Tuning a minibinder against a Mycena cell wall galactomannoprotein

The starting design is a helical minibinder of 84 residues, set against a cell wall galactomannoprotein from Mycena. Its fourth helix lies across a helical face of the target, while its second helix meets a loop at the end of the target sequence.

Target sequence: MKLSIAATLATLASLAVPTTLAQLAPTQIVAAIYLVSNISQNARDVLSPLSTSADRATVETAKQTLVNNLNTIINELQADTSGLEKTAPIDDGAAIVAALDSFVGVDRAFLRTVVRKHVMFAQFQVTPPIAAALRALEVATDTFLYALSNMVPQKARRAIERRLGTISSDQAALDTALGDTITVYSQQCTPSPLYPVVLPFCGP

Starting design: SRAERAVAARYPAAKQEAVRAFFARYAAQLRARGYSDAGVEEFFEDFREGVEDPNSGLDFDDPNMSPGELVAEMIVIYLRVLRR

Computed backbone of the complex, before any changes:
């Protein structure tokens, strides 16, 4: 029956999800990097305006929102990594390096904001789930950056050396920010009965 | 202490009490861990160097940074020195 191929392909085509597990074109790689950057920027925008005078209910909601946003970033990085691992190396990575530079800047700013809010989360003893999500983010980020670095072009040795240096410095900066944030959120803290006038004490 | 005064002076007057409170609380913690007075002084000199490092990323003049946010940033540097 010649009709069965067309009907079957139409049905299967409607189930395709080309952006999650498929091979990625270079423009799709760039778009995926900017997508995860935008998720990180939104997470920062939600977190940044929270006040040290916020009550427990507000802080507990903020903790859950932060954990959910961290998991969304992790899920996007994992999907992007899966697509990168199925994709042949490209000849010209200039747009990818530019997108990576932007992503690293955005995520460092986000992590700096997460550090700044630590005292608020520590006062209400909600740091352990945040620390766990940050450790998962570190793994997902390292895996993603490794997969992305494997896309480095083999042509033009001078161009490769310049781009590798830029990618390497971006990786180091983000690794430092993640490590610092995890270390801060892994502290044991004693809530203050006089908060926010007297801040919680955190000891290693 | 010299390190405390130097670090506090980097911040606007409104935030300097948070810096002094940080030094007092974390000096007491170091002494409880067995640091001598000279050891505490040496530790906070290394801390001051970390604060004054241009690569620290600290924004001393951020008008939107609360004292709690300032303390959180100082804890990053404190923990880096502690791990050495």
């Amino acid at each position: 029956m010649k009709l069965s191929i067309a009907a079957t392909l139409a049905t299967l085509a409607s189930l395709a999800v080309p952006t999650t597990l498929a091979q990625l074109a270079p423009t799709q790689i760039v778009a995926a990097i900017y997508l995860v950057s935008n998720i990180s920027q939104n997470a920062r925008d939600v977190l940044s305006p929270l006040s040290t005078s916020a009550d427990r209910a507000t802080v507990e909601t903020a903790k859950q929102t932060l954990v959910n946003n961290l998991n969304t970033i992790i899920n996007e990085l994992q999907a992007d990594t899966s697509g990168l691992e199925k994709t042949a190396p490209i000849d010209d990575g200039a747009a990818i390096v530019a997108a990576l530079d932007s992503f690293v800047g955005v995520d460092r700013a986000f992590l700096r904001t997460v550090v700044r809010k630590h005292v608020m989360f520590a006062q209400f003893q909600v740091t352990p789930p945040i620390a766990a999500a940050l450790r998962a983010l570190e793994v997902a980020t390292d895996t993603f950056l490794y997969a992305l670095s494997n896309m480095v072009p083999q042509k033009a040795r001078r161009a490769i050396e310049r781009r590798l240096g830029t990618i390497s410095s971006d990786q180091a900066a983000l690794d430092t920010a993640l490590g610092d944030t995890i270390t801060v959120y892994s502290q044991q803290c004693t809530p203050s009965p006089l908060y926010p006038v007297v801040l919680p004490f955190c000891g290693p | 202490s010299r390190a405390e005064r130097a670090v506090a002076a980097r911040y606007p007057a409104a935030k300097q009490e948070a810096v002094r409170a940080f030094f007092a609380r974390y000096a007491a913690q170091l002494r409880a861990r067995g640091y001598s007075d000279a050891g505490v002084e040496e530790f906070f000199e290394d801390f001051r160097e970390g604060v004054e490092d241009p690569n620290s990323g600290l924004d001393f003049d951020d008008p939107n940074m609360s004292p709690g946010e300032l303390v959180a940033e100082m804890i990053v540097i404190y923990l880096r020195v502690l791990r050495r």

The binder's Asp62, Glu69 and Glu73 gather around the target's Arg116 and Lys117. Further along, binder Val76, Leu79 and Arg80 cover the target helix bearing Asp180, and binder Arg25 and Tyr26 rest on target Phe201. All structures and outcomes here are computed predictions, with no laboratory measurement behind them.

The first variant, D59N, alters binder Asp59, a loop residue with no consistent contact with the target. The result is a large predicted gain, and this becomes the current lead. Asn59 forms a backbone hydrogen bond with target Arg116, and binder Asp62 and Met65 settle against the same arginine. Removing a negative charge may let this acidic loop adopt a better-fitting shape.

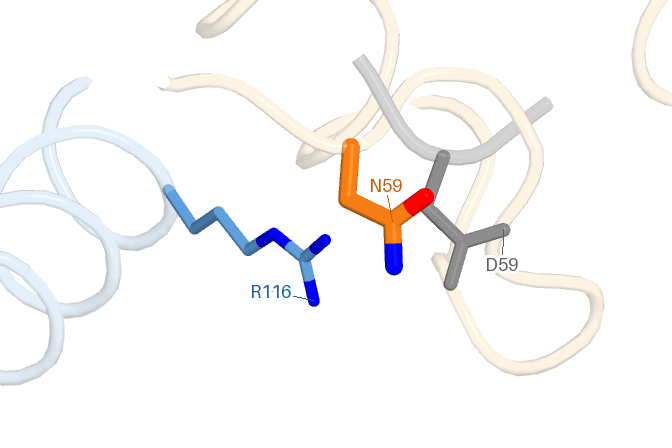
D59N beside target Arg116, with the old side chain in gray, the new one in orange and the target in blue. The close-ups each come from a single predicted structure, whose polar contacts are dashed; some don't hold up in repeat predictions, and the text doesn't count them.

E69R reverses the charge of binder Glu69, in the fourth helix, which leans on target Arg116 and forms a salt bridge with Lys117. The modelled interface deteriorates sharply. The binder can no longer be placed reliably, probably because attraction to this basic patch has turned into repulsion.

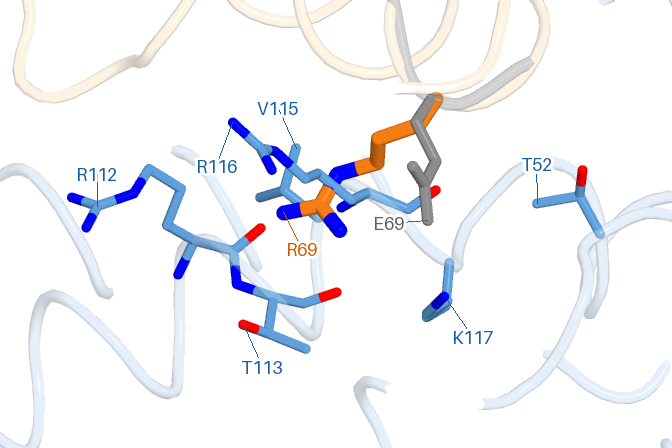
E69R overlaid on the earlier pose, near target Arg112, Arg116 and Lys117.

In the same helix, binder Arg80 makes a salt bridge with target Asp180, and R80N swaps it for a short, neutral amide. This is predicted to weaken binding greatly. Asn80 hardly reaches Asp180, the binder shifts, and its Asn59 and Asp62 lose hold of target Arg116. The salt bridge seems to keep the whole binder in register.

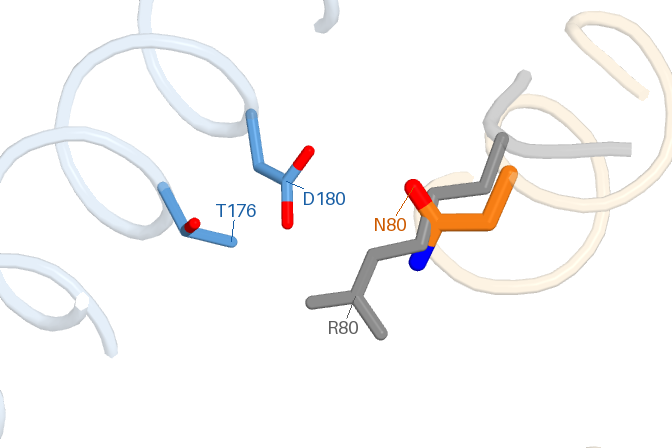
R80N with target Thr176 and Asp180.

E69K puts lysine in place of binder Glu69, the partner of target Lys117 and neighbour of Arg116. The variant badly underperforms the current lead in silico. As with arginine, no dependable pose emerges, which suggests that the trouble is the positive charge they share.

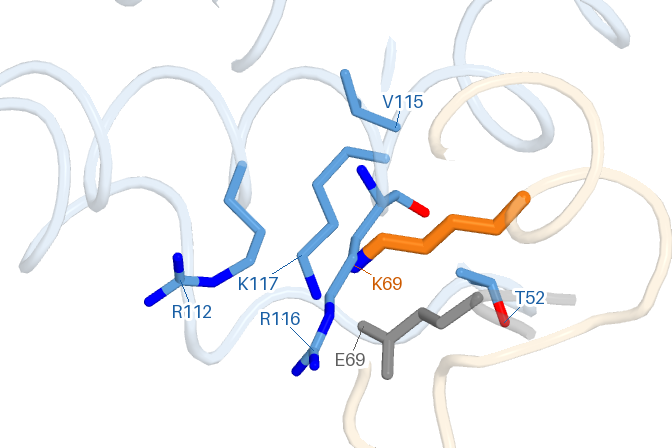
E69K overlaid on the earlier pose, near target Arg112, Arg116 and Lys117.

I75E introduces an acid at binder Ile75, a fourth-helix residue that only grazes target Val184 and Gln187. The predicted effect is positive, and the change joins D59N in the current lead. Glu75 hydrogen-bonds to target His118 and Gln187, although binder Gln29 and Gly57 let go of target Pro204 and Arg112, respectively. A carboxylate likely makes better use of these polar neighbours than a hydrocarbon can.

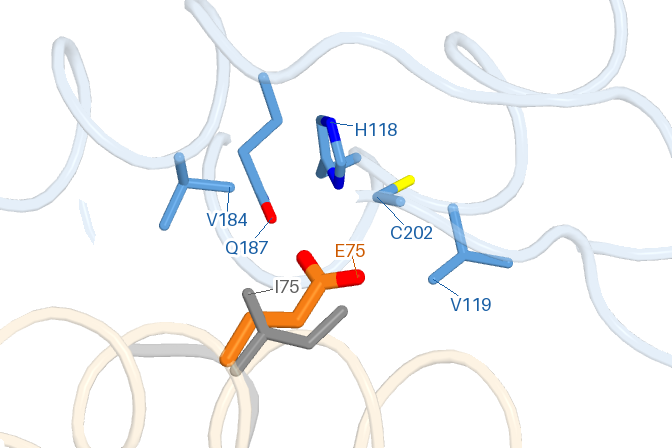
I75E among target His118, Val184 and Gln187.

Q29Y and V76R come together. Binder Gln29, in the second helix, touches target Phe201 and hydrogen-bonds to the backbone of Cys202, while binder Val76 sits against target Val115 and Asp180. The pair brings a large predicted loss. The binder's placement becomes uncertain, perhaps because arginine cannot fit the valine's snug site, but neither change can be blamed alone.

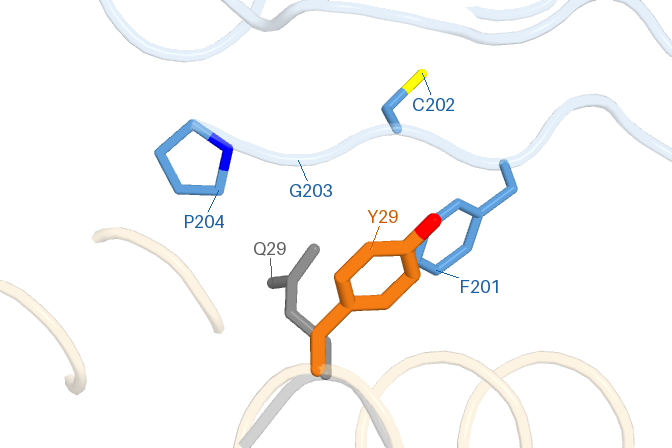
Q29Y overlaid on the earlier pose, beside target Phe201 through Pro204.

Near the end of the fourth helix, binder Leu82 rests on target Pro204. Changing it with L82Y is predicted to weaken binding substantially. Tyr82 finds no lasting partner, and binder Tyr26 stops nestling against target Cys202, though binder Glu73 gains contact with target Arg112. The larger, stiffer ring may fit poorly beside the target's terminal loop.

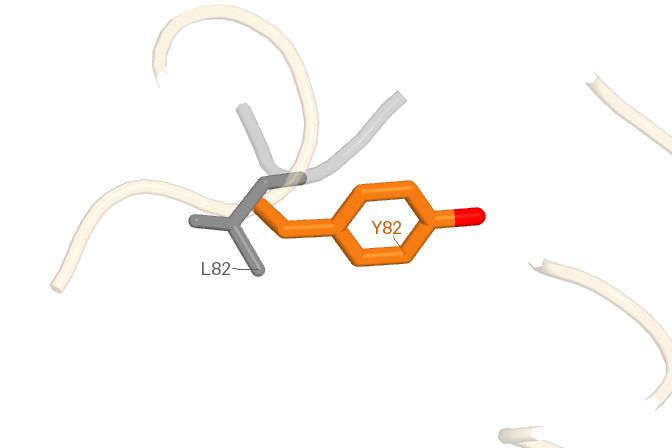
L82Y with the old binder overlaid on the new pose and no target residue near enough to draw.

Another variant combines R33E and A72G. Binder Arg33, in the second helix, brushes target Pro204, and binder Ala72, in the fourth, presses on target Val115 and Arg116. The modelled interface improves, and both changes enter the current lead. Glu33 still only brushes Pro204, and Gly72 just skims target Val115 and Val119. Hydrogen bonds from binder Arg25 and Gln29 to the target backbone disappear, as does the one from Glu75 to target Gln187. These contacts do not explain the gain, and the credit cannot be divided between the changes.

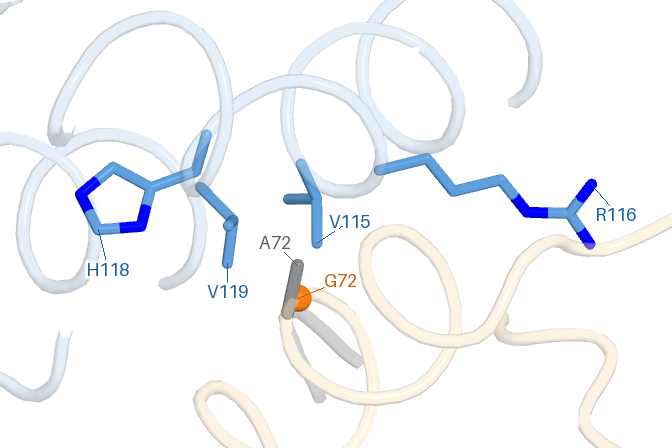
A72G facing target Val115, Arg116, His118 and Val119.

L79W enlarges binder Leu79, which lies on target Thr183, Val184 and Gln187. Predicted binding is about the same, so leucine stays. Trp79 touches target Thr183 and Pro204 and hydrogen-bonds to Gln187, and binder Arg83 engages Thr183, but binder Tyr26 leaves target Phe201. The gains and losses plausibly cancel.

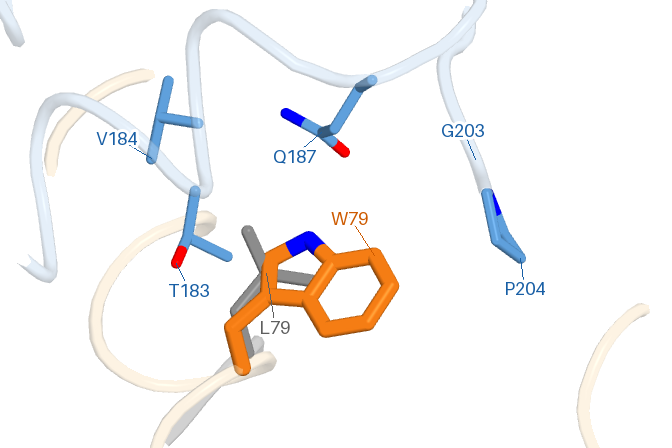
L79W with target Thr183, Val184, Gln187 and Pro204.

In the loop before the fourth helix, S66N replaces binder Ser66, which makes glancing contact with target Thr52. The predicted effect is neutral, and the change is not kept. Asn66 is just as peripheral, which probably explains the result, even though binder Arg83 gains a salt bridge with target Asp180.

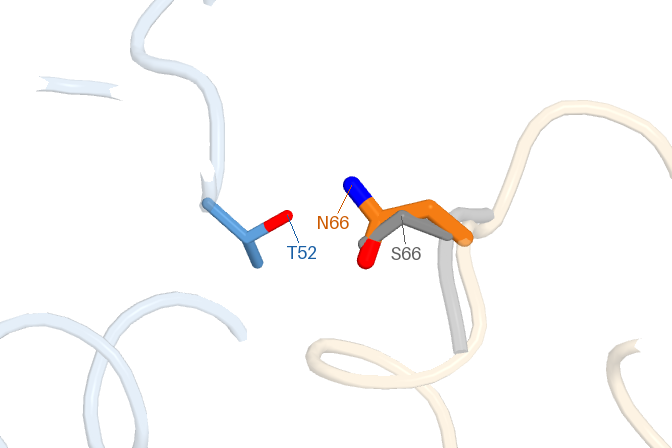
S66N next to target Thr52.

R25Q removes the charge from binder Arg25, which lies against target Phe201. The variant performs on a par with the current lead in silico and is set aside. Gln25 covers the same ring, so this contact apparently needs no positive charge.

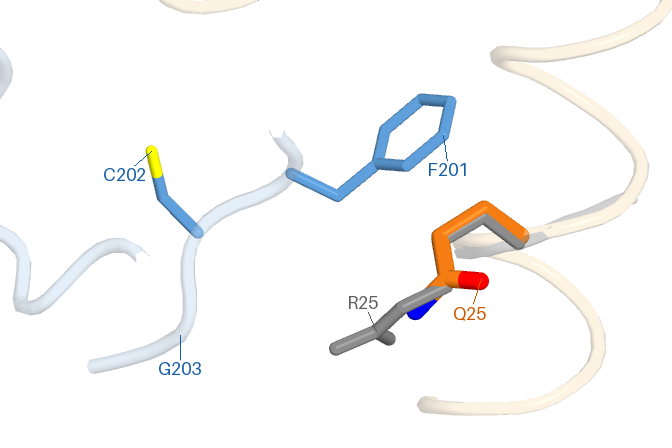
R25Q with target Phe201, Cys202 and Gly203.

G68A adds a methyl group to binder Gly68, a fourth-helix residue in faint contact with target Thr52, Arg116, Val119 and Leu199. There is no clear predicted gain or loss, and glycine remains. Ala68 fits against Thr52, Val119 and Leu199, and binder Ser66 and Glu69 also reach Thr52. There seems to be room for a methyl, but little benefit in filling it.

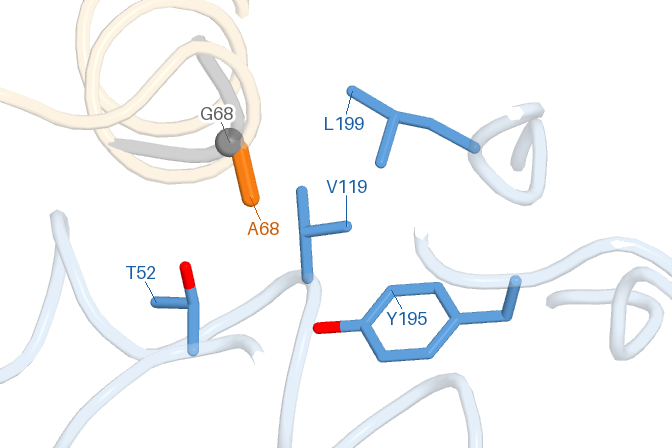
G68A among target Thr52, Val119, Tyr195 and Leu199.

With R25K, binder Arg25 on target Phe201 gives way to another basic residue. Modelled binding holds steady, and the current lead stands. Lys25 lies on the ring as arginine and glutamine do, suggesting that the side chain's carbon stem matters more than its tip.

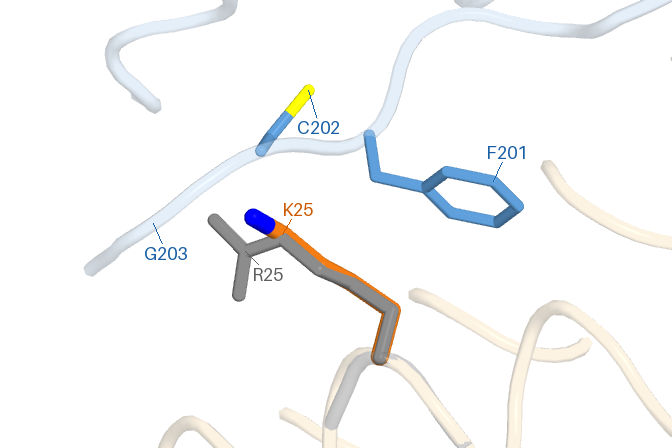
R25K with target Phe201, Cys202 and Gly203.

Y26F is paired with L58F. Binder Tyr26 contacts target Phe201 and Cys202 and hydrogen-bonds to the latter's backbone, while Leu58, in a binder loop, scarcely meets target Arg112. The predicted effect is negative. Phe26 keeps only its packing against Cys202. Phe58 settles on target Arg112 and Val115, and binder Val76 and Leu79 extend their contacts, but Asn59 loses its bond to target Arg116. The missing hydroxyl, a disturbed loop or both could be responsible.

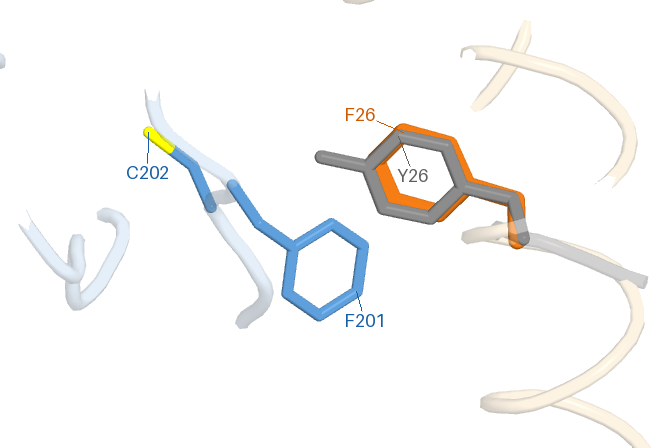
Y26F beside target Phe201 and Cys202.

A38E places an acid in the binder's third helix, where Ala38 has no regular partner on the target. Predicted binding is essentially unchanged, and alanine is retained. Binder Arg83 picks up a hydrogen bond to target Thr183, but Glu38 is presumably too remote to matter.

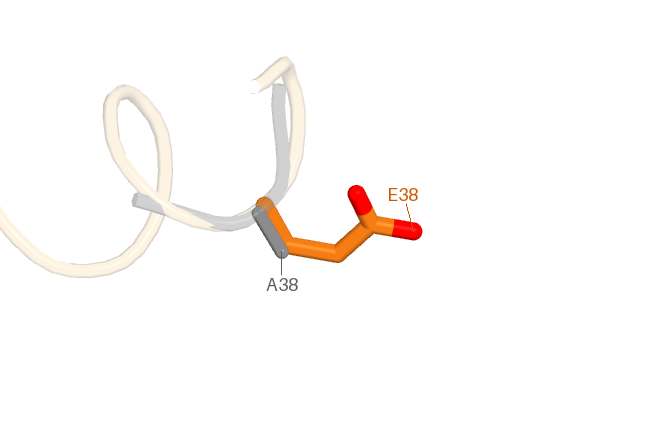
A38E, with no target residue near enough to draw.

S36D changes binder Ser36, a loop residue that also sits clear of the target. The variant roughly matches the current lead in silico and is not carried forward. Asp36 stays out of the interface, and new links from binder Arg83 to target Asp180 and Thr183 appear to add little.

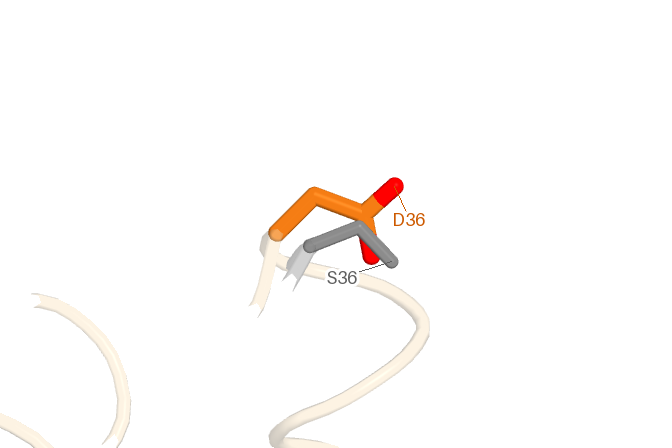
S36D, with no target residue within drawing range.

The best design overall carries R33E, D59N, A72G and I75E. It shows a large predicted gain over the start, and its interface is modelled with confidence.

Final design: SRAERAVAARYPAAKQEAVRAFFARYAAQLRAEGYSDAGVEEFFEDFREGVEDPNSGLNFDDPNMSPGELVGEMEVIYLRVLRR

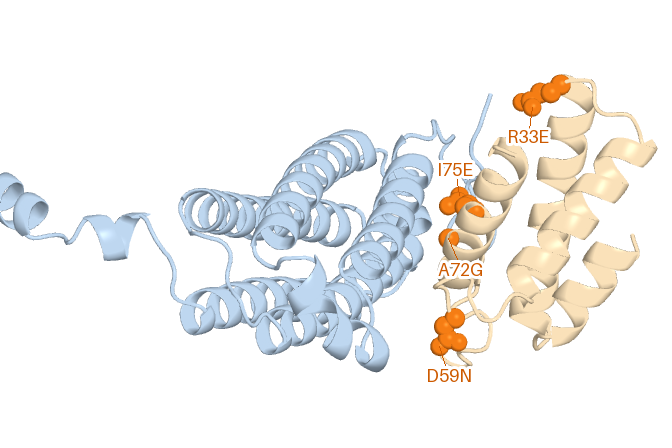
The final complex, with the target in pale blue, the binder in pale orange and the changed side chains as orange spheres.

The predictions favor a binder that matches the target's charges. Acidic side chains at binder positions 62, 69 and 73 surround target Arg116 and Lys117, helped by Met65 and a neutral asparagine at 59. Binder Arg80 answers target Asp180, and a glutamate at 75 reaches target His118. Alongside these, the binder's aliphatic Val71, Val76 and Leu79 supply the packing, while Tyr26 holds the terminal loop at target Phe201 and Cys202. Binder Glu33 and Gly72 are supported only as a pair.

The changes to avoid, by these predictions, are a positive charge at binder position 69, a short neutral residue at 80, tyrosine in place of Leu82, and the combinations Q29Y with V76R and Y26F with L58F. Positions 25, 36, 38, 66, 68 and 79 tolerate the substitutions tried, but extra contacts alone do not ensure stronger predicted binding.